Biochemist: A tyrosine forms the very end of the target chain, its ring right beside the terminal carboxylate. The target is a deacetylase sirtuin-type domain-containing protein from Syntrophorhabdaceae: MADNATDRTNIEHSETAQRYDRLRKSIPFIRKPNVLLLTCGISGTFPNEVPLILQMVKEFDAFNEGNDPWNEHDFGAFDFRGEMIFWKIDDHKGHEGYELVLTVMLASEY

The binder is a nanobody, numbered sequentially rather than by an antibody scheme, and it starts as: QVQLVESGGGLVQAGGSLRLSCAASGLTVSTYFMGWFRQAPGKEREFVAAILDDGRIFYADSVKGRFTISRDNSKNTQYLQMNSLKPEDTAVYYCAANDGSGLYPGDGIQYWGQGTQVTVSS

Folding the sequences together gives this model.
């Protein structure tokens, strides 16, 4: 018999994933109160490839139980020219004037 | 004060195995980003594997299926099991840690170990 608490939790995760997908799919048109952050490592290592990296973040769909165990689509990783790239979405809930923050970074910057 | 002490490196023939350990003090491995990076002579340091602060695990494509990262919280120690080693895996391996708690990325890895040499001969 399915657990009602489990069903509600799955619905909340699915709604979170949809909300986070809308943010990520909005690249490059992310505006306040949401924000897109690129770390110094990304811009310094790949100064001419930022648009390509951002397109790869926008199109990312390689979620699995290992990298997305809660099915919230809040984190992803991919190799790009020998570097491991992480991206993540954090809900700041209005703290410091931000709602959702999408960050793209090197793994060494996590 | 935080210290990360790697051990388990050495010389091994291709196809062999090694297990690296990273003993931590001054931090709790179960709540930190804990990772392994390596640097071969004349090359830039590269990511190998990590356990994130929320427990998610990631591997570089070049080691996926051959290396396994794990931790033993009771010993406050992280491990890297390296199987099917290749000459290309020859490098100094560094344990790395960051608390992962910031609302924004920090200045990168906060703590590094001294490194342990892994040499894979043909």
């Amino acid at each position: 018999m399915a657990d009602n608490a489990t069903d509600r939790t799955n619905i909340e995760h699915s709604e979170t994933a949809q909300r986070y997908d809308r943010l990520r799919k909005s690249i490059p048109f992310i505006r306040k109160p949401n924000v897109l952050l690129l770390t110094c490592g990304i811009s310094g290592t790949f100064p001419n490839e930022v648009p390509l990296i951002l397109q790869m973040v926008k199109e990312f769909d390689a979620f699995n139980e290992g990298n997305d165990p809660w099915n919230e689509h809040d984190f992803g990783a991919f190799d790009f020219r020998g570097e491991m790239i992480f991206w993540k979405i954090d809900d700041h809930k209005g703290h410091e004037g931000y709602e959702l923050v999408l960050t793209v970074m090197l793994a060494s910057e996590y | 004060q935080v210290q990360l002490v790697e051990s388990g490196g050495g010389l091994v023939q291709a196809g062999g195995s090694l297990r690296l350990s990273c003993a931590a003090s001054g931090l709790t491995v179960s709540t930190y980003f804990m990772g392994w990076f390596r640097q071969a002579p004349g090359k830039e340091r590269e990511f190998v594997a990590a356990i994130l602060d929320d427990g998610r695990i990631f591997y570089a494509d070049s080691v996926k299926g051959r290396f396994t990262i794990s931790r033993d919280n009771s010993k406050n120690t992280q491990y890297l099991q390296m199987n099917s080693l290749k000459p290309e895996d020859t490098a100094v391996y560094y344990c790395a840690a960051n608390d992962g708690s910031g609302l924004y990325p920090g200045d990168g890895i906060q703590y590094w170990g001294q490194g342990t040499q892994v040499t894979v001969s043909s």

Structural biologist: Every structure and outcome here is computed, and none has been tested experimentally. Each candidate is compared with its parent, the best design so far.

Biochemist: In CDR2, L52 rests on target F75, F86 and Y110, F58 on target N67, F75 and A77, and Y59 grazes target M84. R56 forms a salt bridge with target D74, hydrogen-bonds to its N67 backbone and lies against its P69, W70 and F75. Would the binder do better or worse after L52→S + R56→P + F58→N + Y59→L?

Structural biologist: Much worse, apparently, with no reliable docking predicted. Losing both hydrophobic cover and the salt bridge probably explains it.

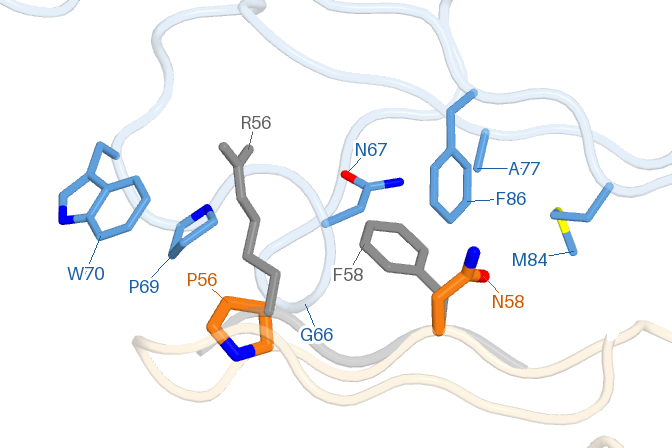
R56→P and F58→N on the parent's pose near target N67, W70 and F86, with old side chains gray, new ones orange and target residues blue. Throughout, dashed lines are the polar contacts of just the one model drawn; some don't hold up in repeat predictions, and the text doesn't count them.

Biochemist: In CDR3, Y104 touches target L37, H92, Y98 and V101 and hydrogen-bonds to its E96. P105 sits on target T39 and T103, and G108 brushes target S108 and E109. Should R56→G + Y104→K + P105→A + G108→P go into affinity maturation?

Structural biologist: No; they seem to undermine predicted binding severely. The complex becomes uncertain, perhaps because two loops are disturbed at once.

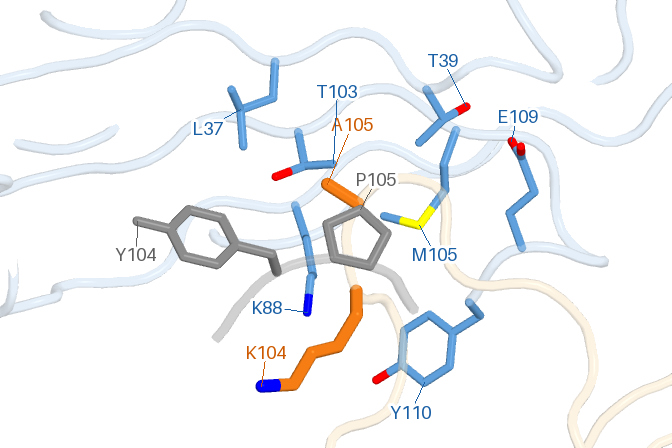
Y104→K and P105→A on the parent's pose, near target L37, T39 and T103.

Biochemist: G106, in CDR3, just reaches target E109. Does R56→W + G106→N, which also replaces the arginine paired with target D74, weaken the interaction?

Structural biologist: Yes, it is predicted to, and no clear binding mode emerges. Tryptophan cannot form that salt bridge, though the asparagine may contribute too.

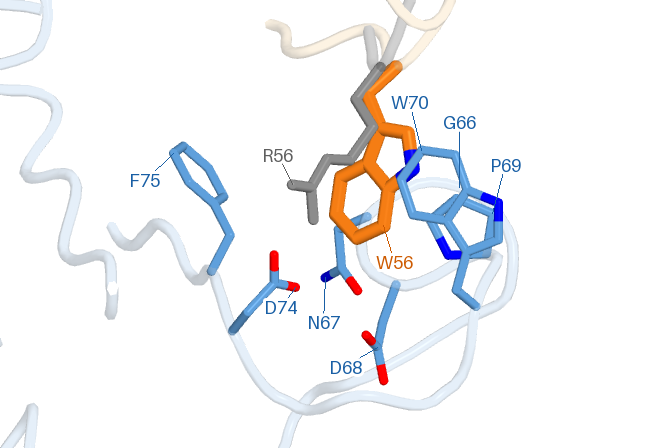
R56→W on the parent's pose, near target N67, W70 and D74.

Biochemist: In CDR2, D53 hydrogen-bonds to target Y110 and D54 leans on target W70. Is changing them along with the CDR3 tyrosine and proline, D53→Y + D54→L + Y104→M + P105→H, worth it?

Structural biologist: Probably not; binding is predicted to fall steeply, leaving no dependable pose. Larger rings at 53 and 105 might crowd the interface.

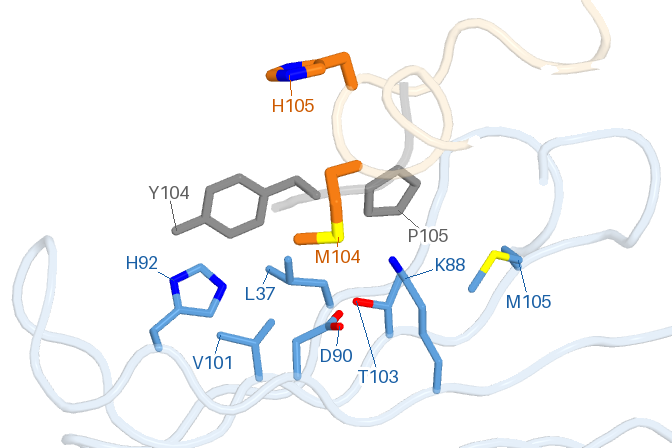
Y104→M and P105→H near target L37, H92 and T103.

Biochemist: F33, in CDR1, lies against target Y110. Is F33→M + G108→H, including that lightly touching glycine, deleterious?

Structural biologist: Yes, deleterious in the prediction, and the binder's placement becomes doubtful. Methionine may cradle the tyrosine less well than a ring does, or histidine may not fit.

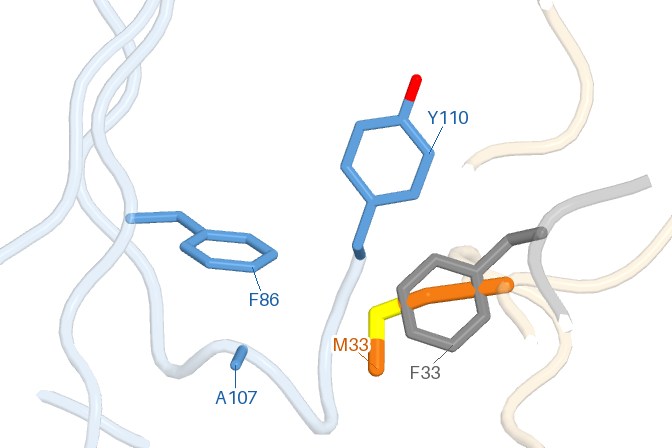
F33→M near target F86, A107 and Y110.

Biochemist: In CDR3, N98 hydrogen-bonds to the backbone of target Y110, and the L103 backbone to target H92. With D53 and Y104 changing too, does D53→R + N98→D + L103→R + Y104→G leave the target bound more firmly?

Structural biologist: No, far less firmly by prediction, with no convincing complex. Among other possibilities, aspartate at 98 loses a hydrogen-bond donor and may repel the target's terminal carboxylate.

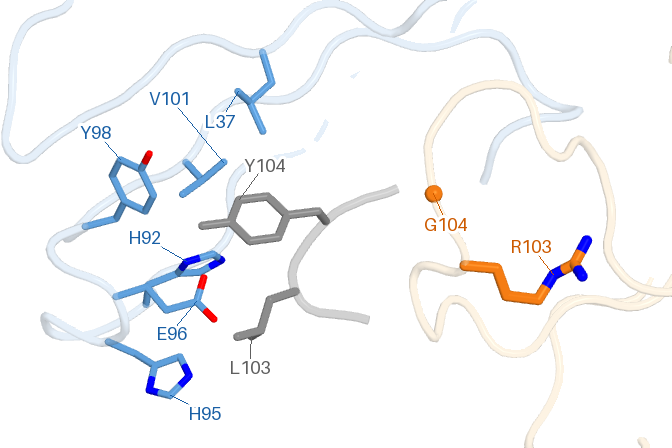
Y104→G and L103→R on the parent's pose, near target L37, H92 and E96.

Biochemist: D54 touches target W70, while D99 in CDR3 has no stable partner. Better or worse after D54→L + D99→E?

Structural biologist: Better, the prediction says, so this becomes the parent. Neither new side chain holds a contact. Elsewhere, binder I57 and G106 gain backbone hydrogen bonds with target G66 and E109 respectively, and binder S101 meets target Y110, while R56 and Y104 shed some packing. The loops may settle differently, but the cause is unclear.

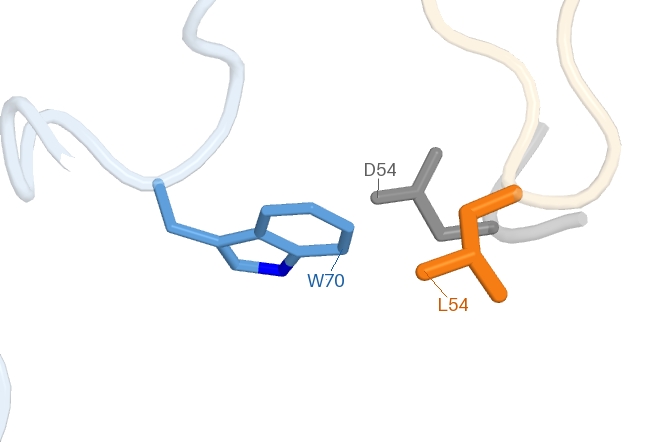
D54→L beside target W70.

Biochemist: L52 covers target F75, F86 and Y110, and I57 has that backbone link to target G66. Binder L54 and Q110 hold nothing steadily. Should L52→V + L54→D + I57→T + Q110→E go into maturation?

Structural biologist: Yes; they seem to boost predicted binding greatly, giving a new parent. V52 touches only target Y110, D54 regains target W70, T57 keeps the backbone link, and binder E110 stays free. R56 lies against target P69 and W70, and F58 reaches target G76, although S101 loses its contact. The smaller valine may let CDR2 sit closer, but no mutation is isolated.

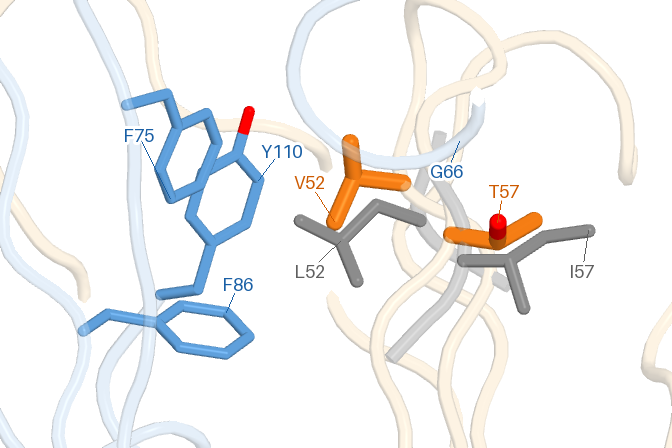
L52→V and I57→T near target G66, F75, F86 and Y110.

Biochemist: Y104 now contacts target L37 and H92 and hydrogen-bonds to its E96. Does Y104→T weaken the interaction?

Structural biologist: No, the predicted interaction is essentially unaffected, and the parent stays. Threonine makes no lasting contact, and D53 loses its packing against target Y110. The binder's tyrosine evidently contributes less than its contacts suggest.

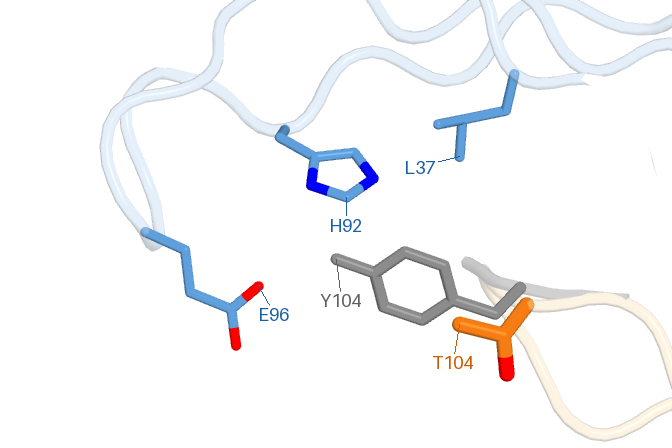
Y104→T near target L37, H92 and E96.

Biochemist: T57 bonds to target G66. In CDR3, G100 skims target Y110, L103 rests on target D90 and H92, and D107 has no regular partner. Is T57→I + G100→D + L103→R + D107→R worth it?

Structural biologist: Probably not; a large drop is predicted. I57 keeps the backbone bond, D100 and R107 only graze the target, and R103 lets go. Binder Y104 and P105 lose their links to target E96 and T39 respectively, so the new charges may unsettle CDR3.

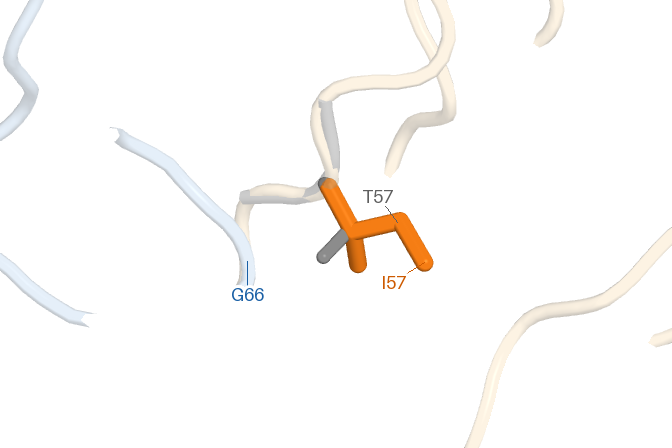
T57→I beside target G66.

Biochemist: R56 still pairs with target D74 and lies along its loop from N67 to W70. Is R56→Y alone deleterious?

Structural biologist: Yes, severely so in the prediction, which finds no trustworthy pose. An aromatic ring apparently cannot substitute for arginine's combination of reach, hydrogen bonding and positive charge.

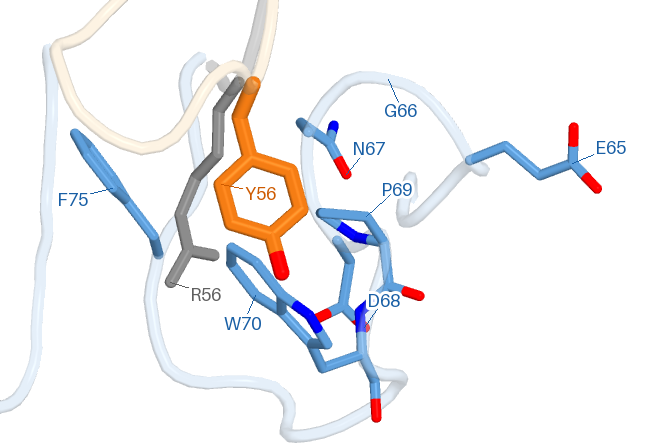
R56→Y on the parent's pose, near target N67, P69 and W70.

Biochemist: F58 spreads over target N67, F75, G76, A77 and F86, and P105 over target T39, T103 and E109. T57 and N98 bond to the target's backbone. Does T57→Q + F58→V + N98→L + P105→E give a firmer hold?

Structural biologist: No, a much looser one is expected, with the docking unresolved. Valine covers less surface, leucine's side chain cannot hydrogen-bond, and glutamate might repel target E109; any could matter.

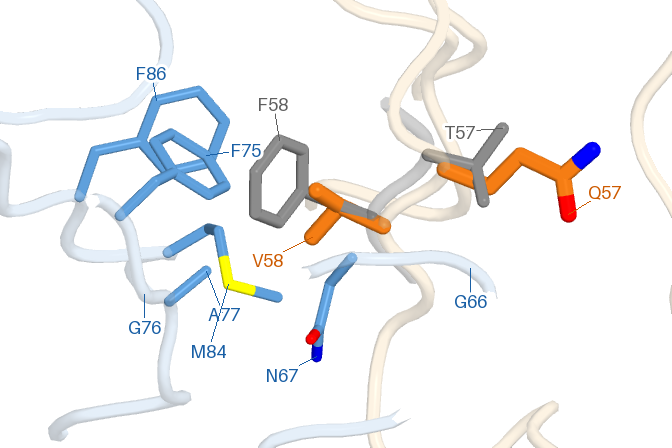
F58→V and T57→Q near target G66, F75 and F86.

Biochemist: Y104 reaches target L37, H92 and E96, and G108 brushes target S108 and E109. Better or worse after Y104→M + G108→N?

Structural biologist: Far worse, as modelled. M104 finds no steady partner, N108 grazes target S108, and binder G106 loses its backbone bond to target Y110. Since threonine is tolerated at 104, I suspect the glycine's loss, though methionine is not cleared.

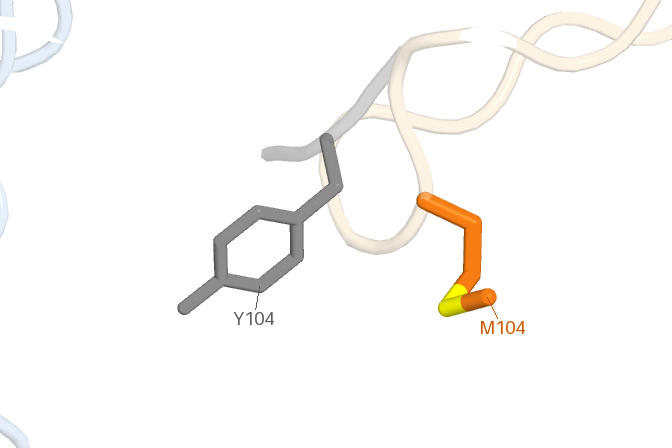
Y104→M, with the parent laid onto the candidate's pose.

Biochemist: F33 contacts target F86 and Y110, and G106 makes backbone bonds with target E109 and Y110. Should F33→Y + G106→A go into maturation?

Structural biologist: No; predicted binding seems badly undermined, and no pose is credible. The added hydroxyl may be awkward in that hydrophobic spot, but the two effects cannot be separated.

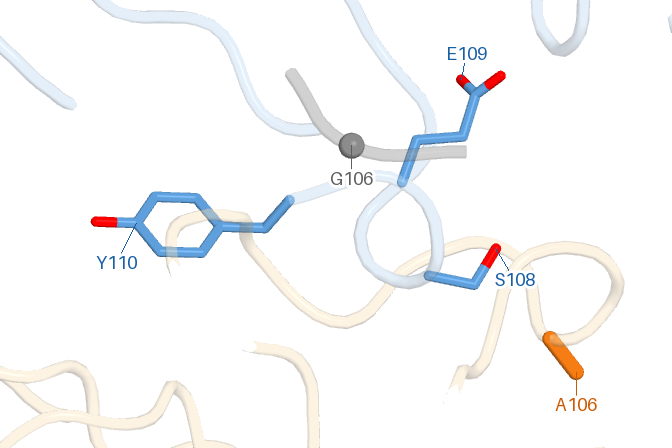
G106→A on the parent's pose, near target S108, E109 and Y110.

Biochemist: V52 touches target Y110, and T57 bonds to target G66. Does reverting both, V52→L + T57→I, weaken the interaction?

Structural biologist: Yes, the modelled interaction weakens. L52 regains target F75 and F86, I57 keeps the backbone bond and S101 returns to target Y110, yet F58 loses target G76. Valine and threonine thus appear to help as a pair, perhaps by seating F58 better.

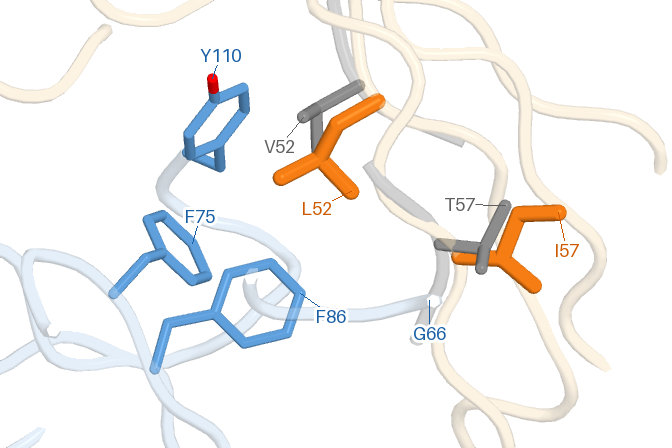
V52→L and T57→I near target G66, F75, F86 and Y110.

Biochemist: G106 holds target E109 and Y110 through its backbone. Is G106→H worth it?

Structural biologist: Probably, yes. A gain is predicted, and this becomes the parent. H106 keeps the backbone bond to target E109, lies against both residues and hydrogen-bonds to the Y110 backbone. Binder N98 also gains a bond to the target S108 backbone. A polar ring plausibly suits this acidic chain end, adding surface and hydrogen bonding together.

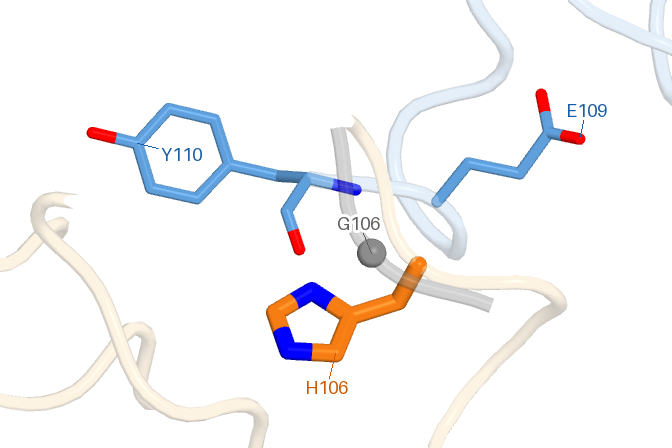
G106→H beside target E109 and Y110.

Biochemist: R56 retains its salt bridge to target D74, and G108 still skims target S108 and E109. Is R56→S + G108→L deleterious?

Structural biologist: Yes, strongly, with no well-defined complex predicted. Serine is too short and uncharged to replace the salt bridge, and leucine may crowd the target's tail.

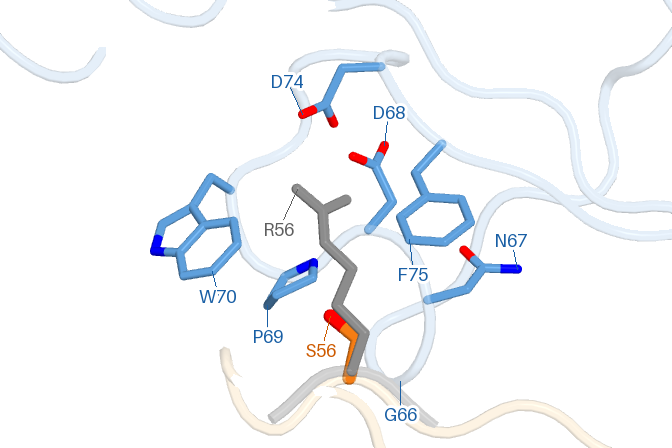
R56→S on the parent's pose, near target N67, W70 and D74.

Biochemist: D54 leans on target W70, F58 covers the patch around target F75, D107 grazes target E109, and G100 is free. Does D54→S + F58→L + G100→R + D107→H leave the target bound more firmly?

Structural biologist: No, less firmly in the prediction. S54 and R100 hold nothing, H107 only brushes target E109, and L58 misses target G76 and A77. Despite new contacts from binder F47 and G102, R56 slips off target P69 and W70, and N98 loses target Y110. A looser CDR2 fit may be responsible.

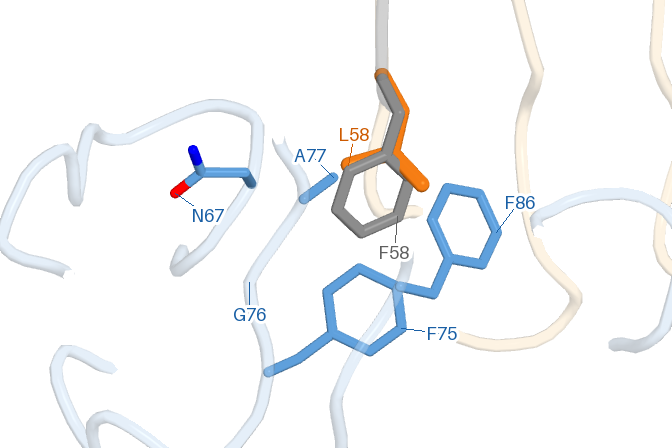
F58→L near target N67, F75, G76, A77 and F86.

Biochemist: Which design is best overall, and what does this target want?

Structural biologist: The best carries L52→V + I57→T + D99→E + G106→H + Q110→E and is predicted to bind far better than the start, with a confidently modelled interface: QVQLVESGGGLVQAGGSLRLSCAASGLTVSTYFMGWFRQAPGKEREFVAAIVDDGRTFYADSVKGRFTISRDNSKNTQYLQMNSLKPEDTAVYYCAANEGSGLYPHDGIEYWGQGTQVTVSS

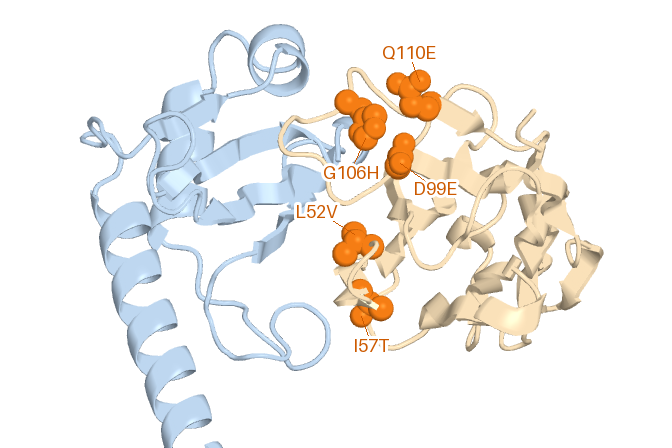
The whole final complex, target pale blue and binder pale orange, with side chains that differ from the start as orange spheres.

Structural biologist: The predictions favor a binder that surrounds the target's terminal Y110, with hydrophobic F33 and V52, hydrogen bonds from D53 and N98, and a polar ring at 106. They favor arginine at 56, reaching target D74, and phenylalanine at 58 over the patch around target F75, with valine at 52 and threonine at 57 taken together. Binder P105 and I109 complete the hold on the target's tail, while position 104 tolerates threonine and the glutamates at 99 and 110 have no evident contact role.

They argue most directly against replacing R56. Side chains at binder position 108, smaller residues at 58 and several new charges in CDR3 also look best avoided, although those appear only alongside other mutations.